# Designing a minibinder against a DNA methylase domain

A tryptophan near the end of the target's chain offers a broad aromatic surface to a binder. The target is a DNA methylase N-4/N-6 domain-containing protein, and the binder is a 68-residue, three-helix miniprotein. All structures and binding effects here are computed, not measured.

Target: MKYNLVYADPPWRQTKGGLRKTRPNQEKELDYPTLSLEMIKEILKDYDSETLFLWTIDKFLFEAQTMAEELGYKLHARIIWDKENGIAPAFTIRYSHEYLLWFYKTPMNKIDKGMMGKFTTVIREKSTKHSKKPIKAYELIESLYPNLNKIELFARNRREGWDAWGNEIK

Starting binder: SDEEFRAVLKEMVQLAMNGKPEPTPESLEMWREADRLIKRRAGLPDPKFDEAKLLKKMKEFIAFVNSR

Predicted starting complex, target first:
Amino acid sequence: MKYNLVYADPPWRQTKGGLRKTRPNQEKELDYPTLSLEMIKEILKDYDSETLFLWTIDKFLFEAQTMAEELGYKLHARIIWDKENGIAPAFTIRYSHEYLLWFYKTPMNKIDKGMMGKFTTVIREKSTKHSKKPIKAYELIESLYPNLNKIELFARNRREGWDAWGNEIK
Amino acid sequence: SDEEFRAVLKEMVQLAMNGKPEPTPESLEMWREADRLIKRRAGLPDPKFDEAKLLKKMKEFIAFVNSR
Repeated sequence: MKYNLVYADPPWRQTKGGLRKTRPNQEKELDYPTLSLEMIKEILKDYDSETLFLWTIDKFLFEAQTMAEELGYKLHARIIWDKENGIAPAFTIRYSHEYLLWFYKTPMNKIDKGMMGKFTTVIREKSTKHSKKPIKAYELIESLYPNLNKIELFARNRREGWDAWGNEIK
Repeated sequence: SDEEFRAVLKEMVQLAMNGKPEPTPESLEMWREADRLIKRRAGLPDPKFDEAKLLKKMKEFIAFVNSR
């Protein structure tokens, strides 16, 4: 099935990613965390589309954008999820947001005409559990594009009106 | 082929997201094929089959996929 819109929350590599060097003759050995960006990119090629909404965090912002641009997408907007998760004394400054990057391939799919000017680039929703994305992200996308064929990749739950690829248990 | 490679990657990720790739002959063969294809695409030699090492890689990948 062909999809007009892809919404993805892929696993980004951990902070210790990179080429693993165990011995001089094994400098080219790769570990799976190093390959995460390449794997995400390859999976997205199988779901080539016209509109892409891609989750990332600040640490991987430029890598995520570069990957999508290498797939032929252009950035339209960076949407901020304000997690409203408070402060934490263990940090110099707490990261309290995540990014939902809005990409398109030319020509950009027109949003629903009734939704012009109705939204800003900040979604405010208190995070409720680790790795769960806000319901307001689904609602935003559904308001912008009520009639596109939509798939969620790396999905952890199912939602009416969306196909899903990921966890099959639910 | 590129299509075959993507199919293997998608299966690996789905198994990991479901939390339990059981070590059956079929799942071990899938993981071995995936490791071989990943290394070939990186220009590395085909890995020797080593069940213990492969199981360790499977566990590391599952942890990675579910870490965030």

Each round mutates the running best, initially the starting binder, and is compared with it. Mutated residues are always the binder's, and the residues they touch are the target's.

## Round 1: tryptophan in place of Phe5, glutamine in place of Arg6, glutamate in place of Lys53

In helix 1, Phe5 rests on the target's Glu42, and Arg6 forms salt bridges with Glu42 and Asp46. Lys53, in helix 3, grazes Glu29. Is this variant predicted to lose grip?

Yes, its grip loosens, and no reliable pose emerges. Removing positive charges near acidic residues is a plausible cause.

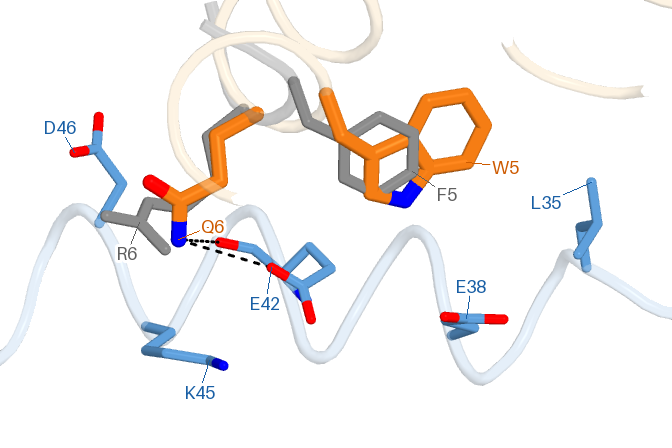
Gln6 and Trp5 near the target's Glu42, Lys45 and Asp46, with old side chains gray, new ones orange and target residues blue. Each close-up shows one of several predicted models, with close polar atoms joined by dashes; the text counts only contacts that most of the models share.

## Round 2: glutamate in place of Lys10, Ile38 and Arg68

Lys10, in helix 1, pairs with Asp46, hydrogen-bonds to Tyr47 and lies against Ile43 and Trp165. Ile38, in helix 2, touches Tyr32 and Leu35, and the terminal Arg68 touches His130. Does this raise, lower or preserve predicted binding?

It lowers it. The pose shifts and Glu38 hydrogen-bonds to Ser36, but Glu10 sits beside Asp46, which probably repels it.

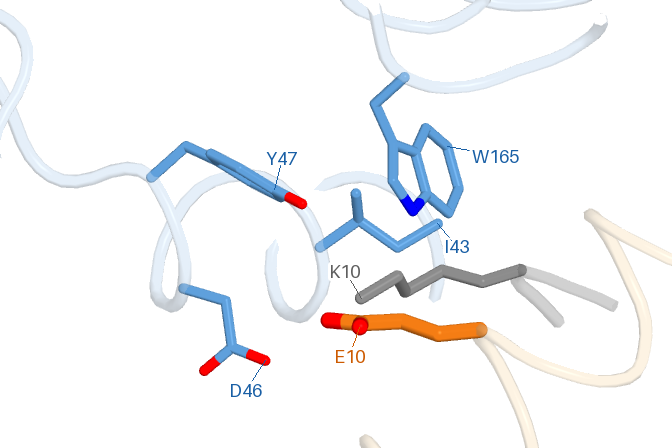
Glutamate in place of Lys10, near the target's Asp46 and Trp165.

## Round 3: leucine in place of Lys10

Lysine's charged tip meets Asp46 and Tyr47, while its stem can pack like a hydrocarbon. What affinity change is expected?

A decrease. Leucine still touches Ile43, Asp46 and Trp165 but loses the salt bridge and hydrogen bond. This single mutation suggests that packing alone is not enough here.

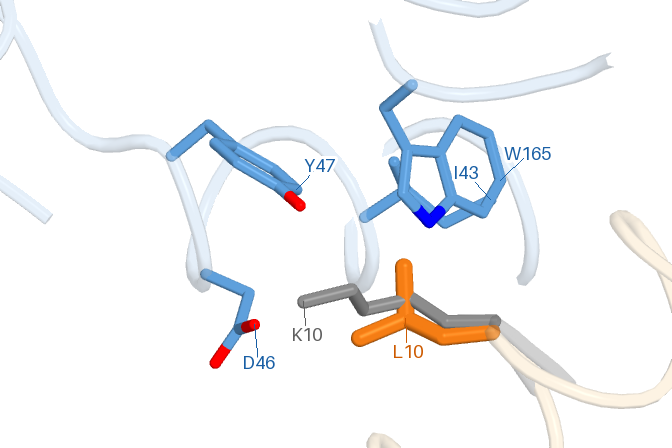
Leucine in place of Lys10, near the target's Ile43, Asp46, Tyr47 and Trp165.

## Round 4: valine in place of Ile38, glutamate in place of Asp46, histidine in place of Lys57

Ile38 and helix 3's Lys57 both touch Tyr32; the binder's own Asp46, in a loop, has no steady partner. Is this a stronger or weaker candidate?

Neither; predicted binding is about equal, so the running best stands. Val38 keeps Tyr32 and Leu35, His57 touches Asp31, and Glu46 stays free.

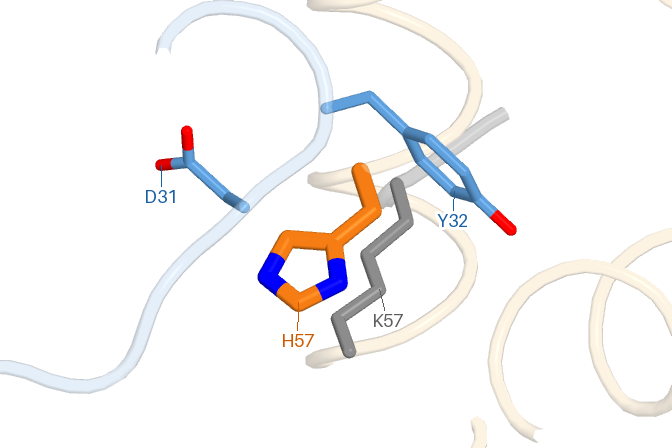
Histidine in place of Lys57, near the target's Asp31 and Tyr32.

## Round 5: leucine in place of Ala42, glycine in place of Phe61, threonine in place of Arg68

Ala42, in helix 2, touches Leu30. Phe61, in helix 3, covers Tyr32 and Met39, and Arg68 meets His130. Would the modelled grip loosen?

Yes, greatly, with no dependable pose. Glycine removes the ring and tends to destabilize helices, making it a suspect, though it is not tested alone.

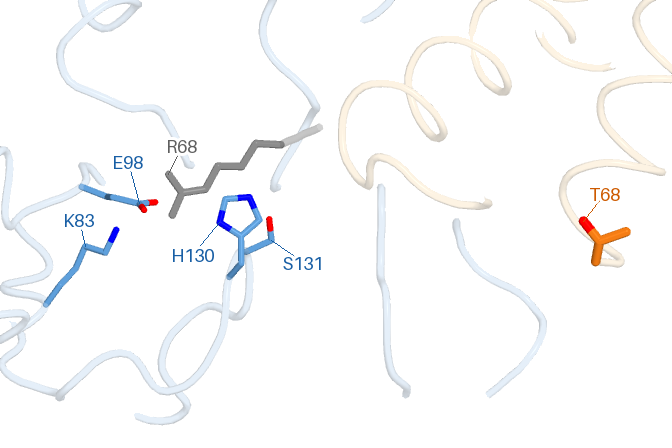
Threonine in place of Arg68, overlaid on the earlier pose near the target's His130 and Ser131.

## Round 6: glycine in place of Pro45

Pro45 sits in the loop after helix 2, without lasting target contact. Is predicted binding raised, lowered or preserved?

It is roughly preserved, and the mutation is not kept. Glycine also finds no partner.

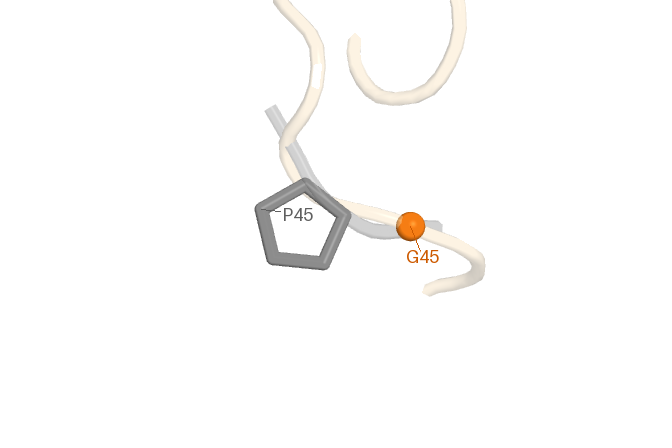
Glycine in place of Pro45, with no target residue close enough to draw.

## Round 7: methionine in place of Lys10, glutamine in place of Leu44, serine in place of Asn66

Lys10 pairs with Asp46, the loop's Leu44 touches Lys28 and Glu29, and helix 3's Asn66 brushes Arg156. How is affinity expected to change?

It falls. Gln44 loses its contacts, and Ser66 still only brushes Arg156. Met10 reaches Asp46, Tyr47 and Trp165 without lysine's polar bonds, again suggesting that charge matters.

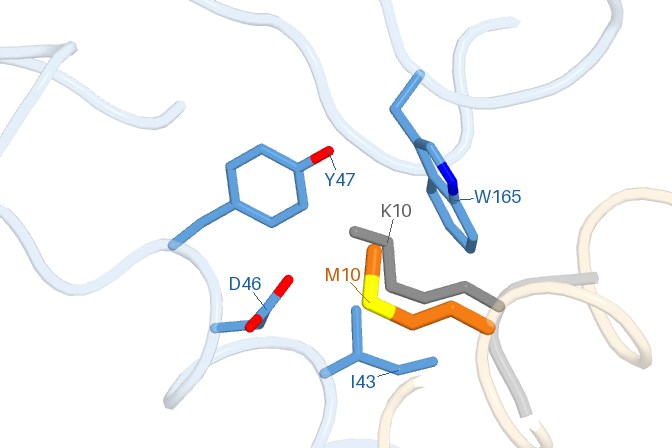
Methionine in place of Lys10, near the target's Asp46, Tyr47 and Trp165.

## Round 8: isoleucine in place of Lys57, leucine in place of Phe61, tyrosine in place of Phe64

In helix 3, Lys57 and Phe61 touch Tyr32, while Phe64 lies against Pro11, Trp12, Arg13, Pro33 and Ser36. Is this candidate stronger or weaker?

Much weaker, by prediction. No trustworthy pose remains to explain why, though Phe61 is replaced here as in round 5.

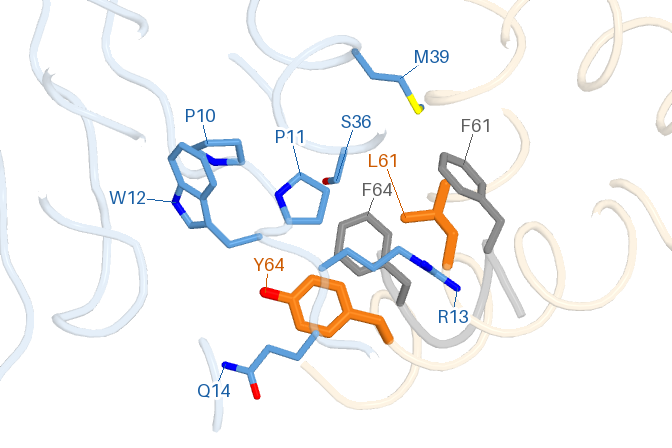
Tyr64 and Leu61 near the target's Pro11, Trp12, Arg13 and Met39.

## Round 9: tyrosine in place of Gln14, serine in place of Phe64, alanine in place of Val65

Gln14, in helix 1, hydrogen-bonds to Trp165 and Gly166's backbone. Phe64 covers the patch around Arg13, and neighbouring Val65 skims Pro11 and Arg156. Would the variant lose grip?

Yes, in the model. Ser64 and Ala65 gain hydrogen bonds, but Tyr14 merely rests on Gly166 and Lys170. Losing glutamine's bonds may contribute.

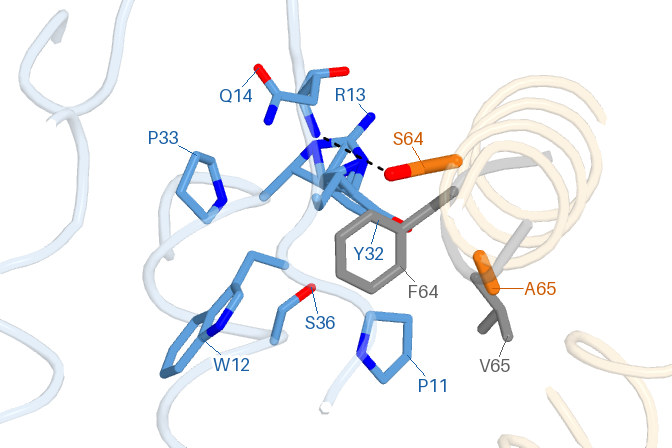
Ser64 and Ala65 near the target's Pro11, Arg13 and Gln14.

## Round 10: methionine in place of Leu9, serine in place of Gln14, tryptophan in place of Val65

Leu9, in helix 1, touches Met39, Glu42 and Ile43. Gln14 bonds to Trp165 and Gly166, while Val65 hardly reaches the target. Does predicted binding rise, fall or hold?

It falls. Trp65 spreads over Pro11, Ser36, Met39, Ile40 and Phe154, but Met9 keeps only Met39 and Ser14 loses the hydrogen bonds. Added packing apparently need not offset losses along helix 1.

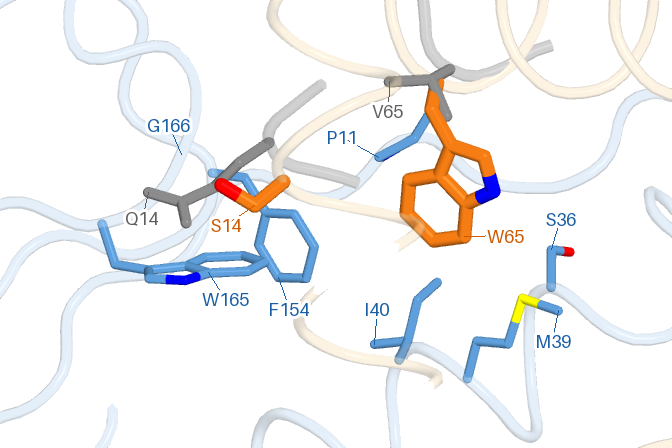
Trp65 and Ser14 with the target's Pro11, Met39, Phe154 and Trp165.

## Round 11: tyrosine in place of Phe5

Phe5 lays its ring against Glu42. What affinity change is expected?

An increase, making this the running best. Tyrosine keeps that contact and hydrogen-bonds to the target's Glu38, so its hydroxyl probably suits this acidic surface.

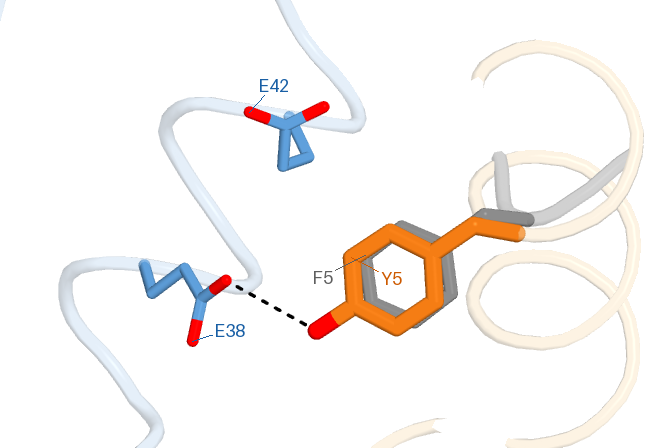
Tyrosine in place of Phe5, beside the target's Glu38 and Glu42.

## Round 12: histidine in place of Lys57, arginine in place of Glu60, aspartate in place of Phe64

Lys57 now pairs with Glu29 and touches Tyr32. Nearby Glu60 has no steady partner, and Phe64 meets Pro11, Arg13, Ser36 and Met39. Is this candidate stronger or weaker?

Stronger, the prediction suggests, and all three mutations carry forward. The pose shifts: Arg60 takes over the Glu29 salt bridge and joins His57 on Tyr32, while Asp64 touches Arg13. Better charge matching may help, but the contributions cannot be separated.

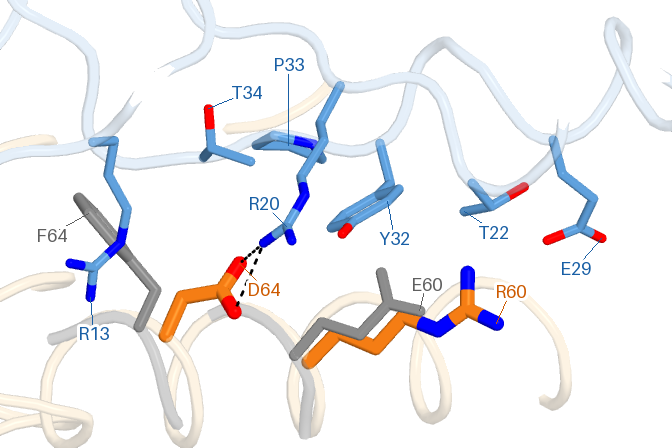
Asp64 and Arg60 near the target's Arg13, Glu29 and Tyr32.

## Round 13: threonine in place of Asp35

Asp35, in helix 2, only grazes Pro33. Would the modelled grip loosen?

No, it tightens, and threonine joins the running best. Thr35 only brushes Tyr32, but the binder's Phe49 now reaches that ring. Removing a charge beside this largely nonpolar patch may help.

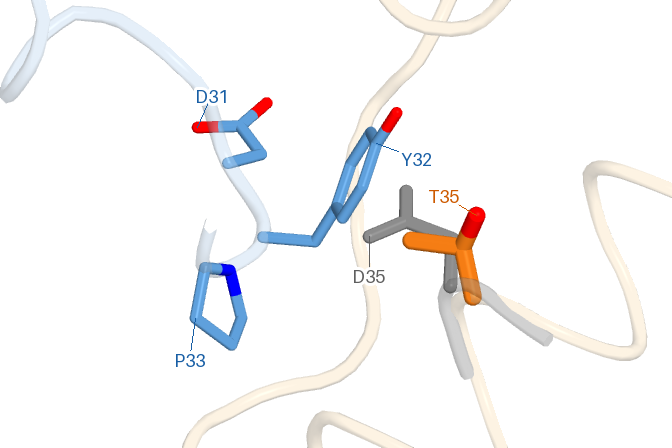
Threonine in place of Asp35, near the target's Asp31, Tyr32 and Pro33.

## Round 14: phenylalanine in place of Tyr5, lysine in place of Arg6, tyrosine in place of Arg68

Tyr5 touches Glu42, and Arg6 bridges Glu42 and Asp46. Arg68 now pairs with Asp9, despite the positive Lys133 and Arg156 nearby. Is predicted binding raised, lowered or preserved?

It is sharply lowered. Lys6 keeps its salt bridges, but Phe5 makes only glancing contact, and Tyr68 trades Asp9 for a backbone hydrogen bond to Arg13. Undoing round 11 and losing that charge pair may both contribute.

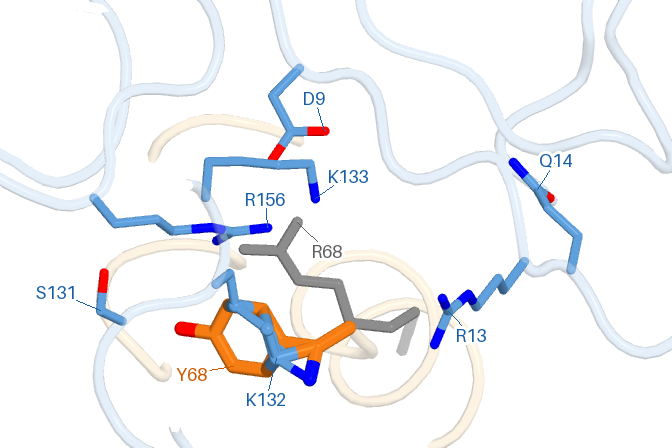
Tyrosine in place of Arg68, near the target's Asp9, Arg13, Lys133 and Arg156.

## Round 15: glycine in place of Pro45

Pro45 still has no steady target contact. What affinity change is expected in this background?

A decrease, unlike in round 6. Gly45 stays free, and the binder's distant Asn18 loses a hydrogen bond to Gly166. Local contacts do not explain this, though a floppier loop might.

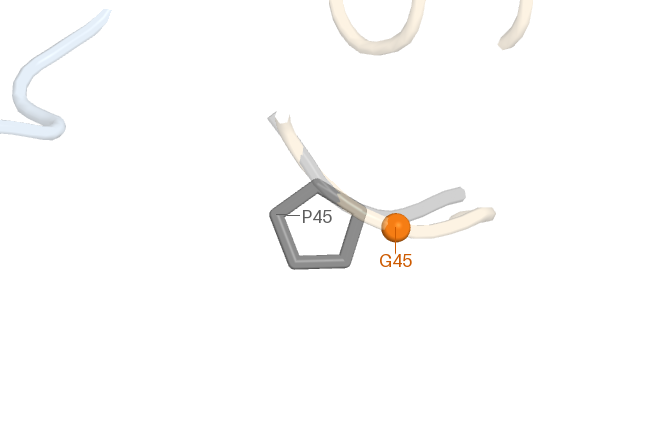
Glycine in place of Pro45, with no target residue near enough to show.

## Round 16: lysine in place of Glu11, leucine in place of Ala34, phenylalanine in place of Ile38

Glu11, in helix 1, and Ala34, in helix 2, have no lasting partners, while Ile38 now touches Pro33 and Met39. Is this candidate stronger or weaker?

Stronger, by prediction, and all three mutations are kept. Leu34 reaches Pro33, Phe38 spans Tyr32, Pro33 and Met39, and Lys11 stays free. Fuller hydrophobic coverage is the likely reason, though no mutation is isolated.

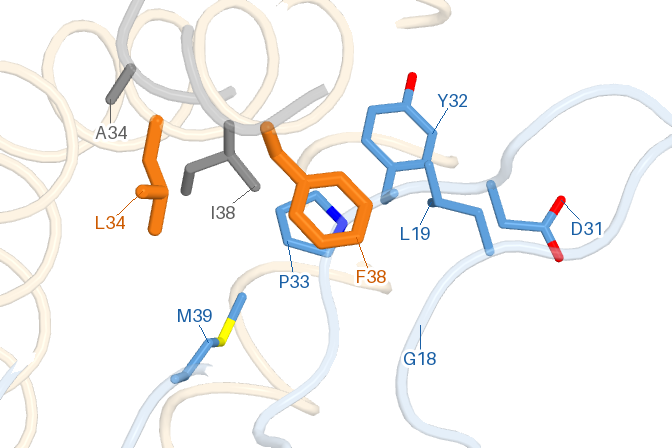
Phe38 and Leu34 near the target's Tyr32, Pro33 and Met39.

## The final design

The best design overall combines rounds 11, 12, 13 and 16. It is predicted to bind far better than the start, with a confidently modelled interface.

Final binder: SDEEYRAVLKKMVQLAMNGKPEPTPESLEMWRELTRLFKRRAGLPDPKFDEAKLLKHMKRFIADVNSR

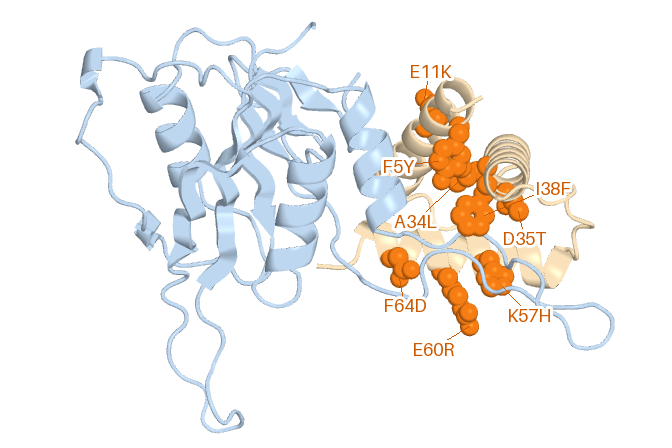
The final complex, with the target pale blue, the binder pale orange and mutated side chains as orange spheres.

## What this target wants

Along the target's acidic helix, the predictions favor positive charge: binder Arg6 for Glu42 and Asp46, and Lys10 for Asp46 and Tyr47. Tyrosine is preferred to phenylalanine at position 5, although its Glu38 hydrogen bond does not persist. Further along the binder's helix 1, nonpolar Leu9, Val13 and Met17 cover the target's Met39, Ile43, Phe154 and Trp165, while polar Gln14 and Asn18 bond to its backbone.

Around the target's Tyr32, Pro33 and Met39, the predictions favor hydrophobic coverage, supplied by binder Leu34, Phe38 and Phe61, with threonine preferred to aspartate at 35. The binder's Arg68 pairs with the target's Asp9.

The models argue against neutral or acidic residues at binder position 10 and against glycine at 45 in the later design. Replacing Gln14, Phe61 or Arg68 also looks risky, though each changes only alongside other mutations.